Nanobody mutations against an HTH LytTR-type domain-containing protein

Target, an HTH LytTR-type domain-containing protein from unclassified Lysinibacillus: MQVARMELGKVVVYMVDGDWFEIKETLQELENLLGEQFVRISKSAIVNIDSIKTVKASFNGTMELYLENGYEEVISRTYRKQFKERLGVK

Starting nanobody, numbered sequentially along the chain: QVQLQESGGGLVQAGGSLRLSCKASGITIRFSSMTWYRQAPGKERELVALITTDGIARTVDSVKGRFTISRDNVQNTVYLEMNNLKPEDTAVYYCNALDRATDDDYWGQGTQVTVSS

Here is the predicted structure of the unmutated complex.
């Protein structure tokens, strides 16, 4: 799993090979089930830290994530502190 | 101020096609997940289609194969191409933008689609 996203009222898990699956769990439930290498980055997404290829900060402090295999995400303002702590960035 | 403006609705015969547009201003949709909803008279608003920030498109089962969502980040616009329209598709169609950088969402005022039998 590289990223999980809330899409059309369902959680969709995106895999390294490009496959995807809908699951019944909420993002909250999935976050509670996953290990420390997964981090909530917004109300609508969880990312696998080990899948992050590039982190880019925009001029207004917006943090963009570029994952392996071309997935892209944005870390919301509320979740930036949690994300930095999980990466060990101080 | 953020505004989303839908256009392209109208009256069409069953089996026909329409293309809806949602033009955003006051935000860039580059950081937004874009969703189309619809609401028929007397019914709750329902999800129709979504496109992620990185361009992954999804539709609900009832419109799968008939509707296509796409985005143009340069024009700051999202589209819904609707083919093989049915009377059951009659509704006001709303555009929603979820700004992934703030977790704020925004709504358009809607565009009417009417499909006659």
């Amino acid at each position: 799993m590289q990223v999980a996203r809330m899409e059309l009222g369902k959680v969709v898990v995106y895999m390294v090979d490009g496959d995807w699956f809908e699951i019944k769990e909420t993002l909250q439930e999935l976050e509670n089930l996953l290990g420390e290498q997964f981090v909530r980055i917004s109300k609508s997404a969880i990312v696998n830290i080990d899948s992050i290829k590039t982190v880019k900060a925009s001029f207004n402090g917006t943090m963009e994530l570029y994952l392996e295999n071309g997935y892209e995400e944005v870390i919301s303002r509320t979740y930036r502190k949690q994300f930095k702590e999980r990466l060990g960035v101080k | 101020q953020v505004q989303l403006q839908e256009s392209g609705g109208g009256l069409v015969q069953a089996g026909g096609s329409l293309r809806l547009s949602c033009k955003a201003s006051g935000i860039t949709i580059r950081f937004s997940s874009m969703t189309w909803y619809r609401q028929a008279p007397g019914k709750e608003r329902e999800l129709v289609a979504l496109i992620t920030t990185d361009g992954i498109a999804r539709t609900v089962d009832s419109v799968k194969g008939r509707f296509t969502i796409s985005r143009d980040n340069v024009q700051n616009t999202v589209y819904l191409e609707m083919n093989n329209l049915k009377p059951e598709d009659t509704a006001v169609y709303y555009c929603n933008a979820l700004d992934r950088a703030t977790d704020d969402d925004y709504w358009g005022q809607g565009t009417q689609v009417t499909v006659s039998s």

All structures and binding outcomes here were computed, and none came from an experiment.

1. R58S sharply decreased predicted affinity relative to the starting design. In the binder's CDR2, R58 had formed salt bridges with target E7 and E22 and lain against W20. Serine is short and uncharged, which probably explains why the variant could not be docked with confidence.

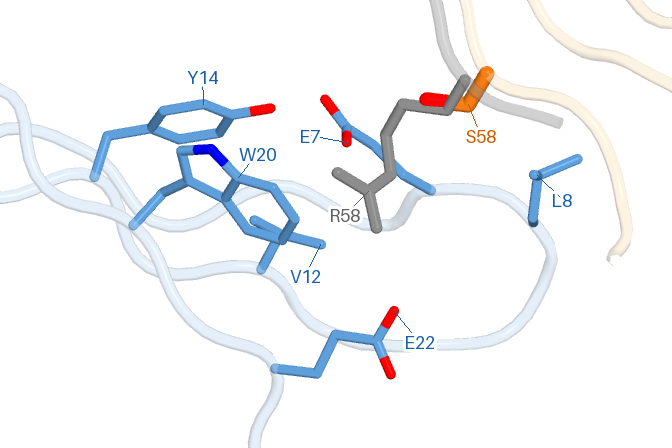
R58S near target E7, W20 and E22, with the old side chain gray, the new one orange and target residues blue. Dashes in these pictures mark polar contacts in a single prediction; the text goes by what most predictions agree on, which may be fewer bonds.

2. F31V/R58E greatly underperformed in silico, with no reliable pose. Binder F31 in CDR1 had covered target T62, E64 and V74, and valine offered less surface. Glutamate at 58 would likely repel target E7 and E22, though neither mutation's share was isolated.

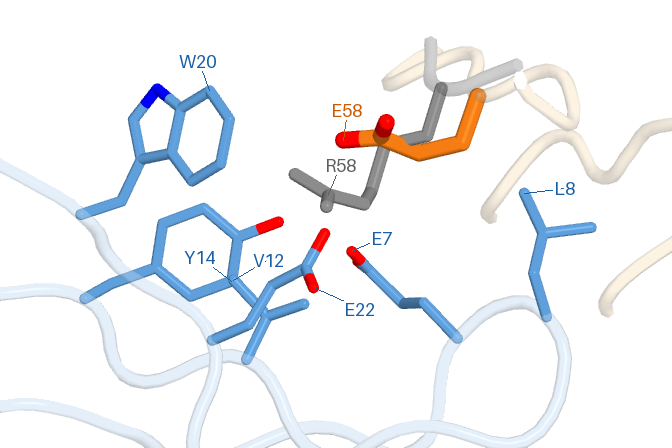
R58E with target E7, W20 and E22.

3. T52A was predicted to be strongly beneficial, and this variant became the working design. Both threonine and alanine at this CDR2 position only grazed target R5 and E7, so the contacts did not explain the gain. A smaller residue may have let the loop settle better.

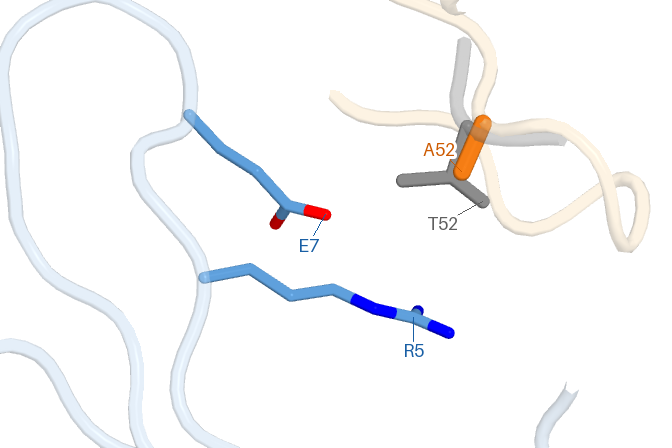
T52A beside target R5 and E7.

4. T59W was predicted to be neutral and was not kept. Like threonine, the bulky tryptophan in CDR2 hardly reached target L8. Binder D103 gained a backbone hydrogen bond to target K43, with no evident benefit.

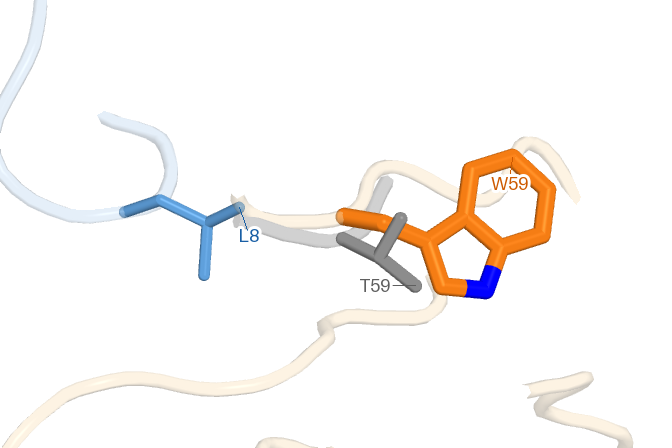
T59W near target L8.

5. With F31I/L50V, predicted affinity was higher, and both mutations joined the working design. Binder I31 kept the contact with target V74 but gave up T62 and E64, while V50 in CDR2 still rested on target E7 and L8. Binder R100 added a hydrogen bond to target S42. Compact branched side chains may have fitted better, but neither mutation could be credited alone.

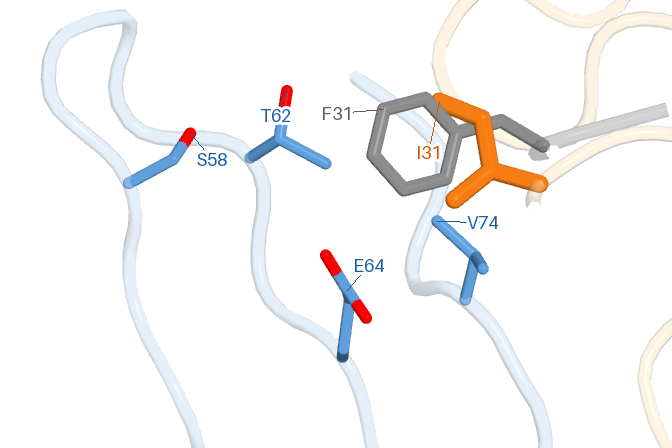
F31I with target S58, T62, E64 and V74.

6. R58F was predicted to be highly deleterious. The arginine had paired with target E7 and E22 while lying on V12 and W20. A phenyl ring could in principle cover those hydrophobic residues, but it cannot complement the glutamates, and no convincing pose emerged.

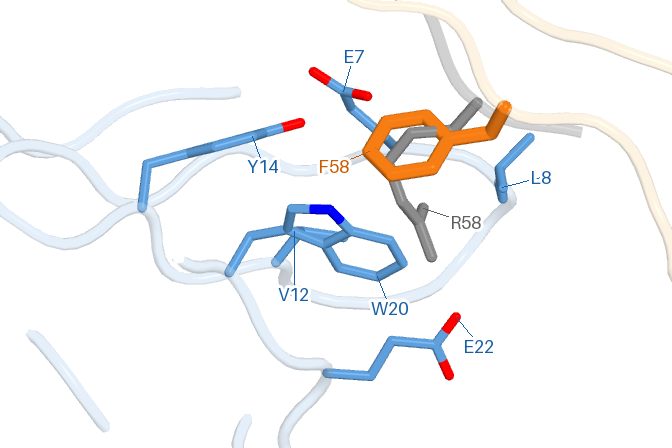
R58F among target E7, V12, W20 and E22.

7. Predicted affinity was far lower for I56Q/T59I. Binder I56 in CDR2 had nestled against target Y14 and Y71, whereas the polar glutamine touched only Y14. Position 59 stayed marginal to target L8. Weaker packing on the tyrosines was a plausible cause, though T59I may have contributed.

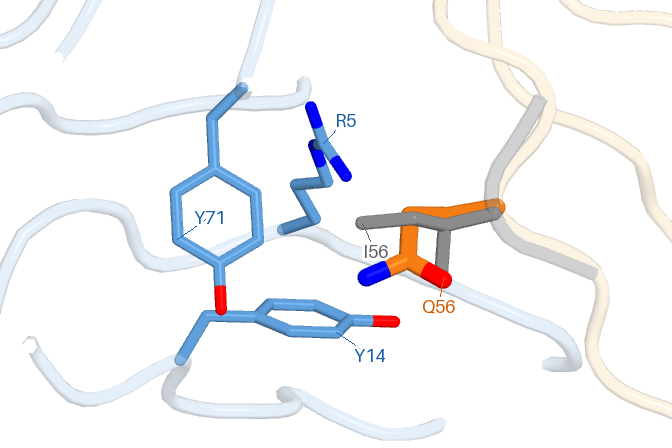
I56Q with target R5, Y14 and Y71.

8. T59P was predicted to be very harmful. Proline brushed target L8 much as threonine had, and binder V60 even gained contact with L8. Since tryptophan had been tolerated here, the likelier problem was proline's restricted backbone and missing amide hydrogen, right beside binder R58.

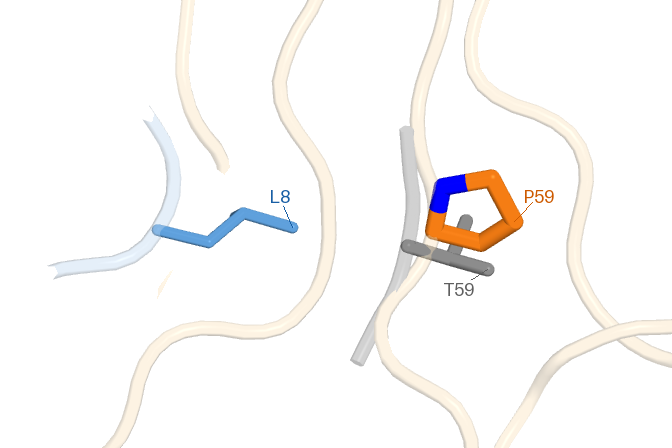
T59P near target L8.

9. I56N/A101E underperformed by a wide margin in silico. Binder N56 hydrogen-bonded to target Y14 but lost Y71. In CDR3, E101 kept the backbone hydrogen bond with target R77 and added salt bridges to R77 and R80 and a hydrogen bond to T62. Binder D103 lost its bond to the target K43 backbone. The new polar contacts apparently did not offset the costs, which could not be assigned to either mutation.

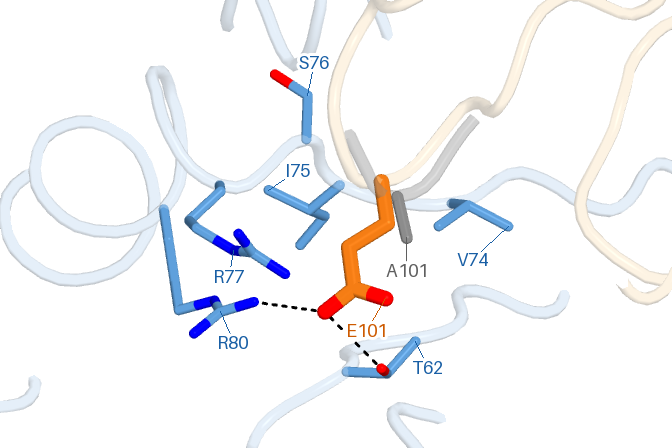
A101E with target T62, R77 and R80.

10. D54Q caused a steep decrease in predicted affinity, leaving the binding pose uncertain. Binder D54 in CDR2 had made a salt bridge with target R5, hydrogen-bonded to the E72 backbone and pressed against Y71 and E72. Glutamine is neutral and longer, so it probably matched neither the charge nor the spacing.

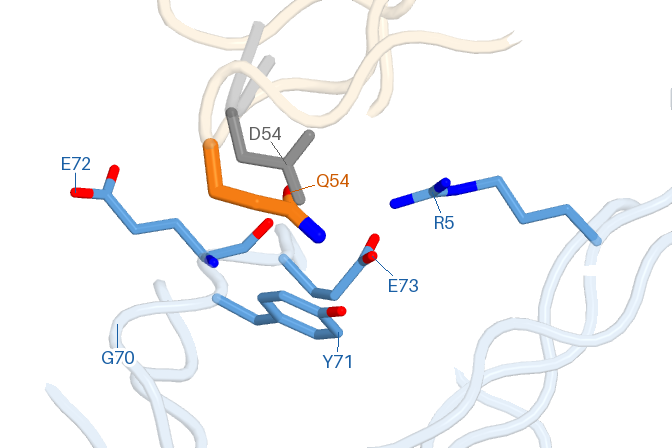
D54Q with target R5, Y71 and E72.

11. For R58V, predicted affinity was much lower, and no trustworthy complex was modelled. Valine could not replace the salt bridges to target E7 and E22, and was probably too short to cover V12 and W20 as arginine had.

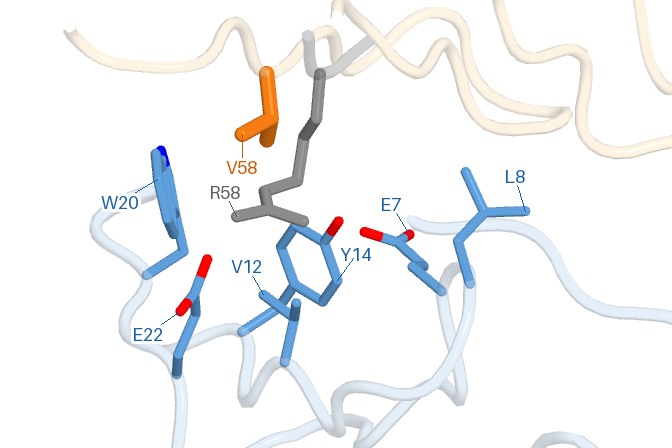
R58V near target E7, V12, W20 and E22.

12. R100K outperformed the working design in silico and was carried forward. The CDR3 lysine retained the salt bridge with target E73, the hydrogen bond to S44 and the packing on V74, while dropping the hydrogen bond to S42. Its smaller charged tip may have suited the space, but no new contact accounted for the gain.

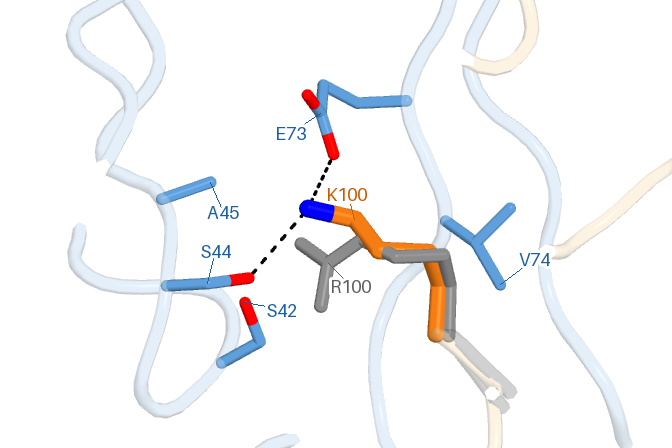
R100K with target S42, S44, E73 and V74.

13. T35R was predicted to be harmful. This CDR1 position went from skimming target L8 to skimming M6, and binder V60 picked up contact with L8. The arginine found no acidic partner on the target, so it may have added bulk and charge without compensation.

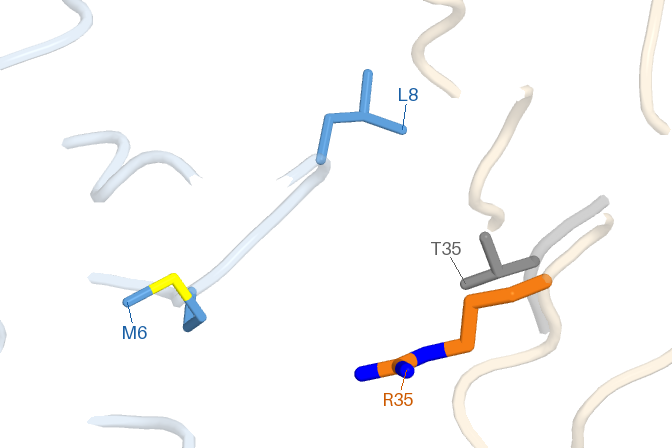
T35R near target M6 and L8.

14. A101E alone decreased predicted affinity. The glutamate again kept the backbone bond to target R77, formed salt bridges with R77 and R80 and hydrogen-bonded to T62, while binder D54 lost its packing on target Y71. Desolvating the carboxylate, or a small shift of the binder, may have cost more than the new contacts returned.

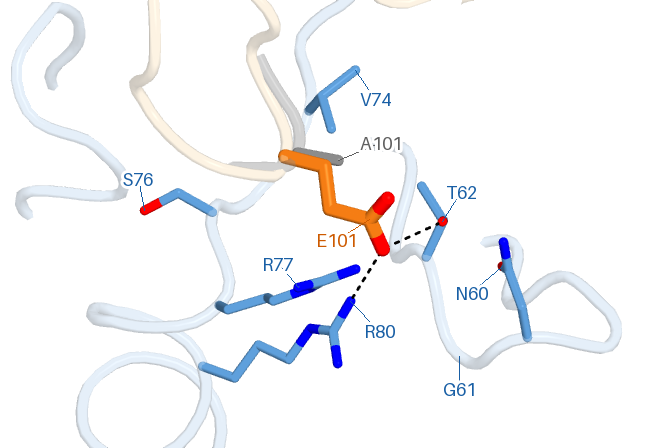
A101E beside target T62, R77 and R80.

15. R58I lowered predicted affinity, though less severely than the earlier mutations at this position. Isoleucine held a pose, keeping arginine's contacts with target L8, V12 and W20 and adding Y14, but the salt bridges to E7 and E22 were gone. Hydrophobic packing seemed to replace only part of what arginine supplied.

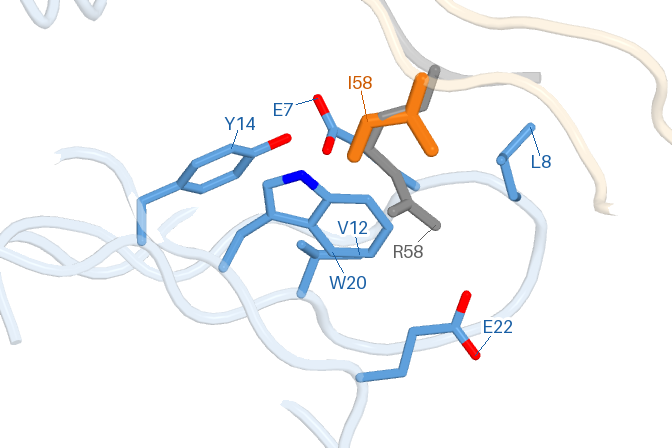
R58I with target E7, L8, V12, Y14, W20 and E22.

16. L98I was predicted to be deleterious. The CDR3 leucine had lightly touched target K43 and S44, and isoleucine made no consistent contact. So little was lost directly that branching nearer the backbone may instead have disturbed the loop.

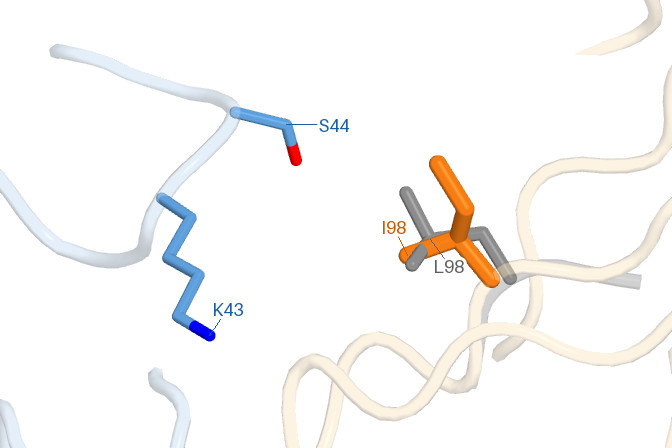
L98I near target K43 and S44.

17. V50N/R58V fell far below the working design in predicted affinity. Binder N50 kept target L8 but lost E7. V58 also touched only L8, giving up V12, W20 and the salt bridges to E7 and E22. R58V had already been very harmful in an earlier prediction, so the effect of V50N remained unclear.

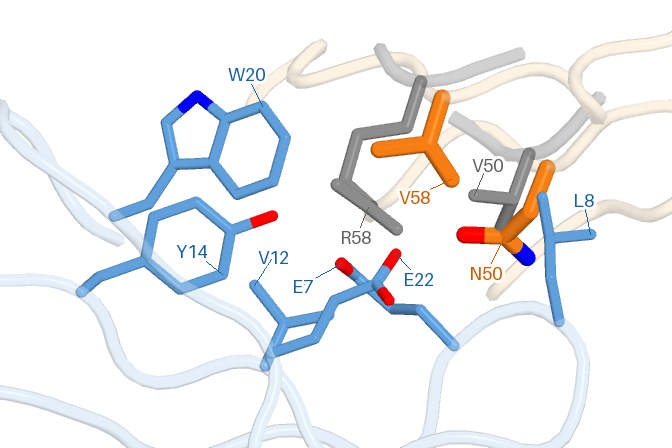
V50N/R58V with target E7, L8, V12, W20 and E22.

The best design overall carried F31I/L50V/T52A/R100K. It had a confidently modelled interface and much higher predicted affinity than the start.

Final nanobody: QVQLQESGGGLVQAGGSLRLSCKASGITIRISSMTWYRQAPGKERELVAVIATDGIARTVDSVKGRFTISRDNVQNTVYLEMNNLKPEDTAVYYCNALDKATDDDYWGQGTQVTVSS

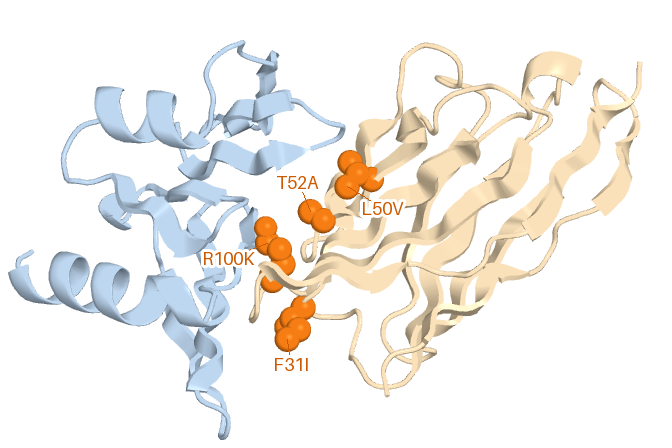
The whole final complex, with the target pale blue, the binder pale orange and side chains that differ from the start as orange spheres.

For this target, the predictions favor a CDR2 that matches both the charges and the hydrophobic residues on the target's strands. Binder position 58 preferred arginine, pairing with target E7 and E22 while covering L8, V12 and W20. Position 54 preferred aspartate for target R5 and the E72 backbone. Isoleucine at 56 spanned target Y14 and Y71, although its polar replacements were only tried alongside other mutations. Alanine was favored at 52, as was the combination of I31 on target V74 and V50 on target E7 and L8.

In CDR3, the predictions favor lysine at 100 facing target E73 and S44, alanine at 101 bonding through its backbone to target R77, and leucine at 98. Other modelled contacts were never tested by mutation: binder R30 with target E64, L47 with target L8, T53 with the target E72 backbone, and D103 with target S42, K43 and S76.

The predictions argue against replacing binder R58, glutamine at 54, proline at 59, arginine at 35 and glutamate at 101. Extra salt bridges did not guarantee a gain, and the variants carried forward all trimmed side chains while preserving the existing charge pairs.